# Editing an antibody Fv against ribosomal protein uL24

The starting design is an antibody Fv modelled against the large ribosomal subunit protein uL24 of Thermococcus kodakarensis, where it sits across two glutamate-rich helices.

Target: MKLDMKQPRKQRKFLYNAPLHLRGKIMSAPLSKELREKYGVRNLPIRVGDKVKVMRGDFKGVEGKVVEVDLRRYRIHVEGVTHKKTDGTEVFYPLHPSNVMIVELNLEDEKREKIIERRAA

Starting design: VH: QVQLVQSGAEVKKPGASVKVSCKASGYTFTSKSIHWVRQAPGQGLEWMGYIRPYDGYTKYNEKFKGKATMTSDTSASTAYMELSSLRSDDTAVYYCARYFLLLRTYDYWGQGTTVTVSS VL: DIVMTQSPSTLSASVGDRVTITCKASQSIYKFLAWYQQKPGKAPKLLISDASNLQSGVPSRFSGSGSGTEFTLTISSLQPDDFATYFCQQSLRRSATFGQGTKLEIK

Modelled complex:
Amino acid sequence: MKLDMKQPRKQRKFLYNAPLHLRGKIMSAPLSKELREKYGVRNLPIRVGDKVKVMRGDFKGVEGKVVEVDLRRYRIHVEGVTHKKTDGTEVFYPLHPSNVMIVELNLEDEKREKIIERRAA
Amino acid sequence: QVQLVQSGAEVKKPGASVKVSCKASGYTFTSKSIHWVRQAPGQGLEWMGYIRPYDGYTKYNEKFKGKATMTSDTSASTAYMELSSLRSDDTAVYYCARYFLLLRTYDYWGQGTTVTVSS
Amino acid sequence: DIVMTQSPSTLSASVGDRVTITCKASQSIYKFLAWYQQKPGKAPKLLISDASNLQSGVPSRFSGSGSGTEFTLTISSLQPDDFATYFCQQSLRRSATFGQGTKLEIK
């Protein structure tokens, strides 16, 4: 699924109207070099329990497990990627999947096995 | 409880064939590939190939093409391996093992089937 | 093919000893290395995946380390139940290759 960054109004409309199964595909992140060589794929839909490395932004270099995938807002929450509100409450700083890299897979996801089985040797 | 139970030991003469069975239980049989691994007397483990019960796809180690034929019966949750034109150097223990694709390891093994080829 | 070479071939040790078994790959397999234990007359049992991840139910005295081409299995305090043959397996590719095995014997 390809998003056209040159037409932002059409992109926003597409994302707003996308059904949940397409949102899952949009919520993909690149794999680390090791994982790409092992599985023969460049990207996978991100899952709760995956370990990711933040590649851009204020949290660049932080690694943590994905604790939530929000299909409505196109955001993920990652352990250790948080900030404090003015009342002292610690909340997750939401990340876009394009800003992270999967470094370890959640091994308990049966759908993931099917994706890998179908794509690469 | 995941379990793989193999057929019993076989003694065969050269030129015969043998079919080893591997009955799976405790999981959805079509969800995982079954690999076959042999261990000749005093030797290490040697990968022979696999079957994917979902669609019947097989892949063989080049060494065993023409020697081994792997099949499955999804209604019986059973994988099979047939060895043809047996020779004395086919004497070995043959294991079936469940393949965990994401780790590419063998998480459950059958008890092994000893095939002895002697005149 | 990725060739896996183990050393030593045979290791004699006493209960309580710390033992180390080495596995070398003919090319980088990153961390994708598994260890199995095999007792006489039994099927192999998976101990460790991805070089260092201990399988459920495996005693904590077992540990693994390494990456690239060189890997080790360590038993910190050998128990009577640990006398067996140990195999490494590259888990980078679907076509598995195994080390030739290390037999751990009572001294």

Numbering runs sequentially along each chain, without an antibody scheme. The light chain covers target Glu34, Glu37 and Lys38 on one helix, while heavy-chain Lys32 and Arg52 pair with Glu113 and Glu117 on the other. CDR-H3 spans both helices and rests against target Leu107. All structures and binding effects here are computed, not measured.

## Step 1: light-chain K31Y

Tyrosine replaces light-chain Lys31, a CDR-L1 residue that forms a salt bridge with target Glu104. The edit is expected to hurt badly, and the Fv can no longer be placed reliably. A neutral ring cannot supply the charge pair, which may explain the loss.

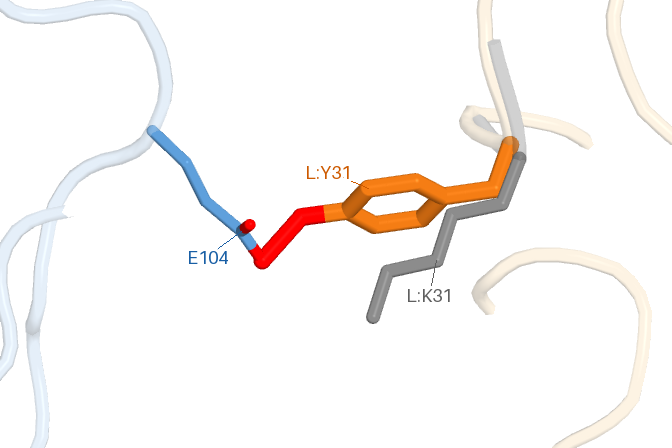
Light-chain K31Y near target Glu104, with the old binder laid onto the new pose, the old side chain gray, the new orange and the target blue. Only one of the repeated predictions is pictured each time, with dashes for its possible hydrogen bonds; only those that persist from model to model count as bonds in the text.

## Step 2: light-chain F32Y

Light-chain Phe32 in CDR-L1, which lies against target Glu34 and Lys38, becomes tyrosine. This comes out far behind in the prediction, with no dependable binding geometry. The only addition is a hydroxyl, so the site probably lacks room or a partner for it.

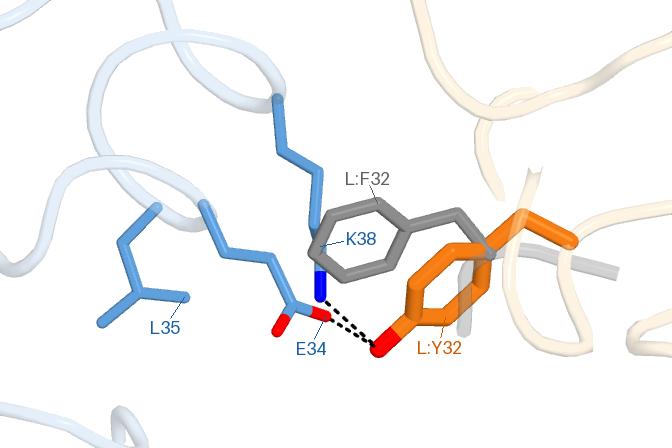
Light-chain F32Y with target Glu34, Leu35 and Lys38.

## Step 3: light-chain Y30S

Light-chain Tyr30 in CDR-L1 rests on target Glu34 and Glu37 and hydrogen-bonds to the latter. With serine there, the prediction is about level, and tyrosine stays. Ser30 touches and hydrogen-bonds to Glu34, and heavy-chain Arg104 gains contact with target Tyr39. These gains may offset the loss of two backbone hydrogen bonds to target Lys38 and a salt bridge to Glu117.

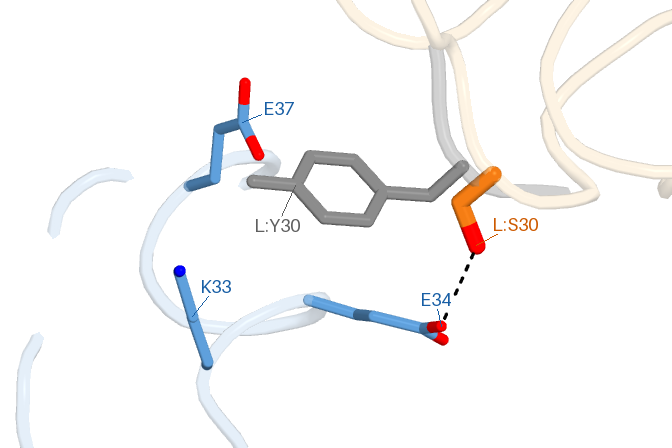
Light-chain Y30S with target Lys33, Glu34 and Glu37.

## Step 4: heavy-chain Y54S

Serine replaces heavy-chain Tyr54, a CDR-H2 residue with no lasting hold on the target. The edit is expected to help and becomes part of the best design so far. Ser54 makes no consistent contact either, and light-chain Arg94 stops touching target Ala121, so the contacts do not explain the gain.

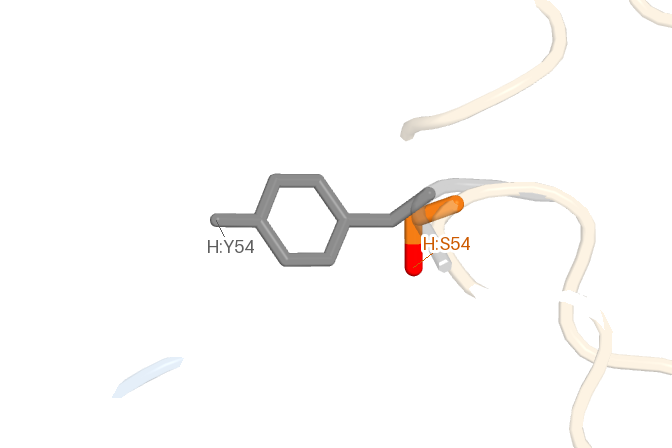
Heavy-chain Y54S, with no target residue near enough to draw.

## Step 5: light-chain Y30N

Asparagine takes the place of light-chain Tyr30, the ring against target Glu34 and Glu37. In the prediction it falls far behind the best design so far. The Fv's placement becomes uncertain; perhaps the amide reproduces neither tyrosine's packing nor serine's hydrogen bond.

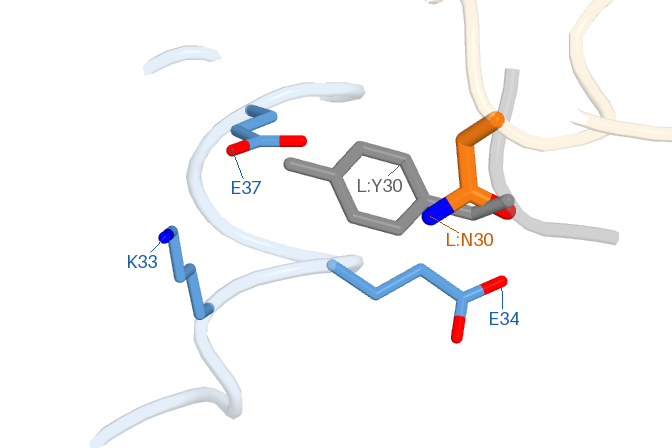
Light-chain Y30N with target Lys33, Glu34 and Glu37.

## Step 6: light-chain Y30R

The same light-chain Tyr30 becomes arginine, putting a positive charge by its partners, target Glu34 and Glu37. This is expected to hurt greatly, and no trustworthy pose emerges. Complementary charge alone apparently cannot stand in for the ring's fit.

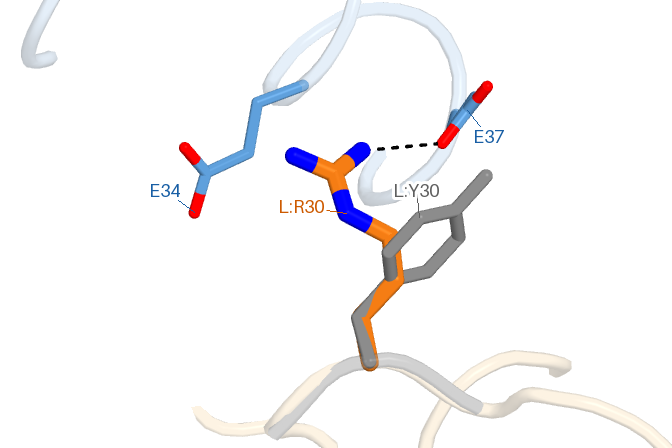
Light-chain Y30R near target Glu34 and Glu37, with the old binder overlaid on the new pose.

## Step 7: heavy-chain S31H

Heavy-chain Ser31 in CDR-H1, which only grazes target Glu113, becomes histidine. Predicted binding is essentially unchanged, so serine is retained. His31 brushes target Glu110, Glu113 and Lys114, probably too lightly to matter, while light-chain Lys31 loses its bridge to Glu104.

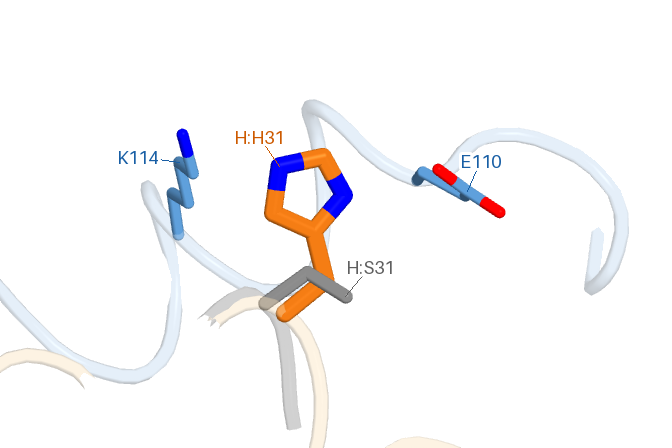
Heavy-chain S31H with target Glu110 and Lys114.

## Step 8: light-chain S95D

Aspartate replaces light-chain Ser95, a CDR-L3 residue without a regular target partner. The design comes out slightly ahead in the prediction, and the edit is carried forward alongside heavy-chain Y54S. Asp95 finds no partner either, and light-chain Arg94 loses its bridge to target Glu117, leaving the small gain unexplained.

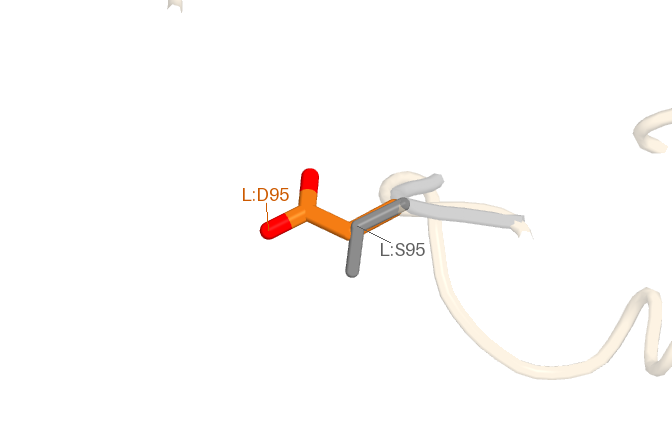
Light-chain S95D, with no target residue near enough to draw.

## Step 9: light-chain K31D

Aspartate reverses the charge of light-chain Lys31, the partner of target Glu104. The edit is expected to hurt severely and leaves the complex poorly defined. Repulsion is plausible, but neutral tyrosine also fares badly, so losing the lysine may be the shared cause.

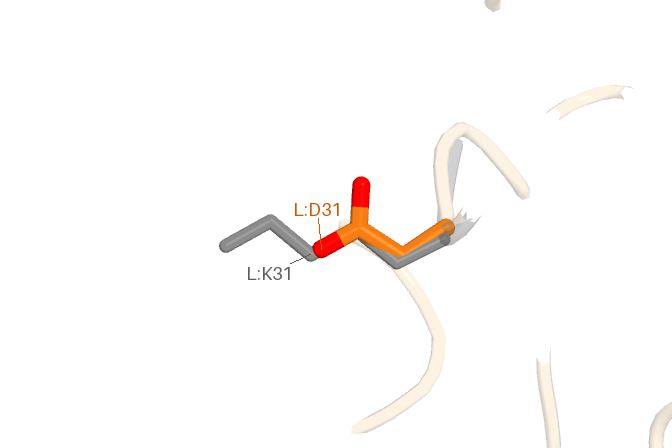
Light-chain K31D, with the old binder overlaid on the new pose and no target residue near enough to draw.

## Step 10: heavy-chain F100R

Heavy-chain Phe100 in CDR-H3, which leans on target Glu113 in the best design so far, becomes arginine. It comes out slightly behind in the prediction and is dropped. Arg100 forms a salt bridge with Glu113, while heavy-chain Lys32 loses its own. Despite gains elsewhere with target Glu37, Lys38 and Tyr39, the edit seems to trade one bridge for another at the cost of the ring's packing.

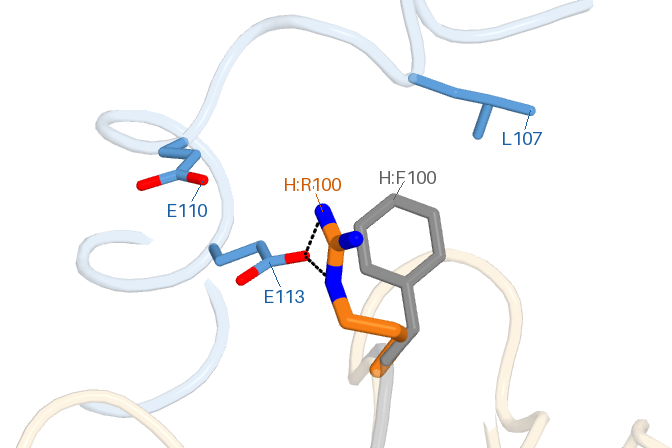
Heavy-chain F100R with target Leu107, Glu110 and Glu113.

## Step 11: heavy-chain F100Y

Tyrosine adds a hydroxyl to heavy-chain Phe100, the ring on target Glu113. The prediction puts this behind, so phenylalanine stays. Tyr100 hydrogen-bonds to the backbone of target Leu107 and touches Leu107, Asp109 and Glu113, and heavy-chain Lys32 gains a bridge to Asp109. The added contacts do not explain the result, though burying polar groups may cost more than the new bonds return.

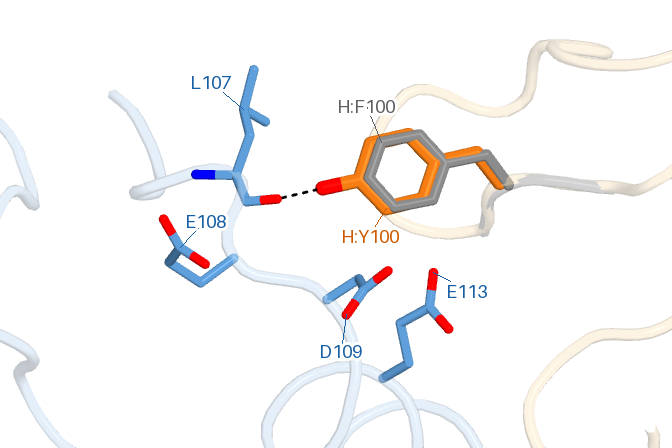
Heavy-chain F100Y with target Leu107, Glu108, Asp109 and Glu113.

## Step 12: heavy-chain K32Y

Heavy-chain Lys32 in CDR-H1 now bridges target Glu110 and Glu113. Changing it to tyrosine is expected to hurt, and lysine is kept. Tyr32 makes no stable contact, and binder leucines lose their packing against target Ile116 and Glu37. Removing a positive charge from this acidic helix is the likely cause.

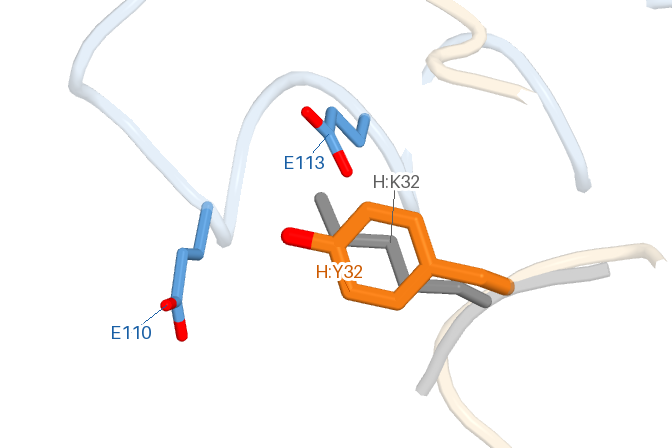
Heavy-chain K32Y with target Glu110 and Glu113.

## Step 13: light-chain Y30S

Serine again replaces light-chain Tyr30 against target Glu34 and Glu37, now with heavy-chain Y54S and light-chain S95D present. It comes out far behind in the prediction and is discarded. Ser30 still hydrogen-bonds to Glu34, but heavy-chain Phe100 leaves target Glu113 and the light chain loses bonds to Glu104 and Lys38. New heavy-chain contacts with Glu113 and Glu117 apparently do not compensate. The contrast with step 3 suggests that tolerance for serine depends on the rest of the design.

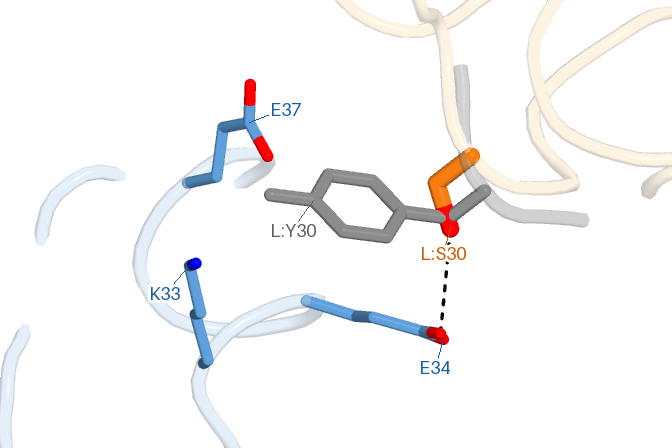
Light-chain Y30S with target Lys33, Glu34 and Glu37.

## Step 14: heavy-chain R104K

Lysine replaces heavy-chain Arg104 in CDR-H3, which lies against target Lys38 and hydrogen-bonds to its backbone. This comes out ahead in the prediction and is kept. Lys104 preserves both contacts, heavy-chain Lys32 and Leu102 add contacts with target Glu113, and light-chain Arg94 regains its bridge to Glu117. The slimmer cation may let neighbouring loops settle more closely.

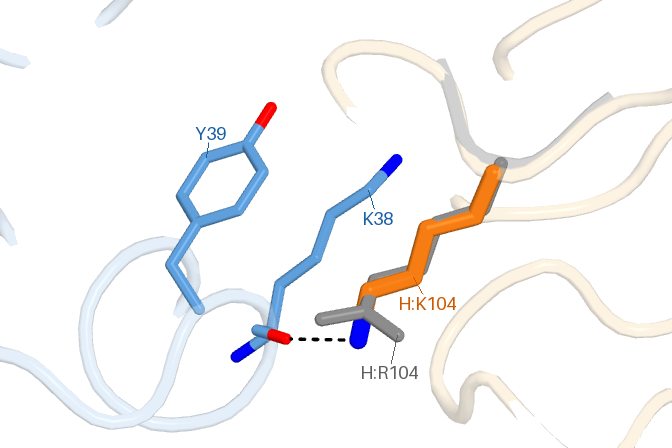
Heavy-chain R104K with target Lys38 and Tyr39.

## Heavy-chain Y54S and R104K with light-chain S95D

The best design overall carries these three edits. It comes out far ahead of the start in the prediction, with a confidently modelled interface.

Final design: VH: QVQLVQSGAEVKKPGASVKVSCKASGYTFTSKSIHWVRQAPGQGLEWMGYIRPSDGYTKYNEKFKGKATMTSDTSASTAYMELSSLRSDDTAVYYCARYFLLLKTYDYWGQGTTVTVSS VL: DIVMTQSPSTLSASVGDRVTITCKASQSIYKFLAWYQQKPGKAPKLLISDASNLQSGVPSRFSGSGSGTEFTLTISSLQPDDFATYFCQQSLRRDATFGQGTKLEIK

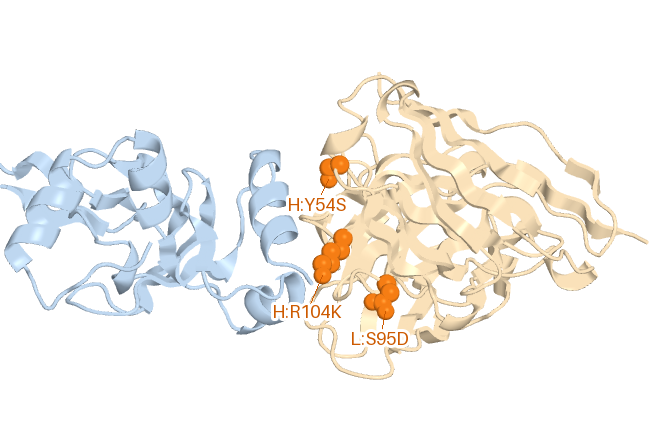
The final complex, with the target pale blue, the binder pale orange and side chains that differ from the start as orange spheres.

## What this target wants from a binder

The predictions favor positive side chains facing the target's glutamates: heavy-chain Lys32 at Glu110 and Glu113, and light-chain Lys31 at Glu104. At heavy-chain position 104, beside target Lys38, they prefer lysine to arginine.

They also favor aromatic rings against the helices: tyrosine at light-chain position 30, and phenylalanine at light-chain 32 and heavy-chain 100. Serine at heavy-chain 54 and, slightly, aspartate at light-chain 95 are expected to help without persistent target contact.

Other parts of the modelled interface are untested by edits. Heavy-chain Leu101 to Leu103 cover target Leu107, Glu113 and Ile116, heavy-chain Arg52 and light-chain Arg94 pair with Glu117, and light-chain Asp50 pairs with Lys38.

The predictions argue against removing the bridging lysines, adding a hydroxyl to either phenylalanine, or swapping an interface ring for arginine merely because glutamates are nearby.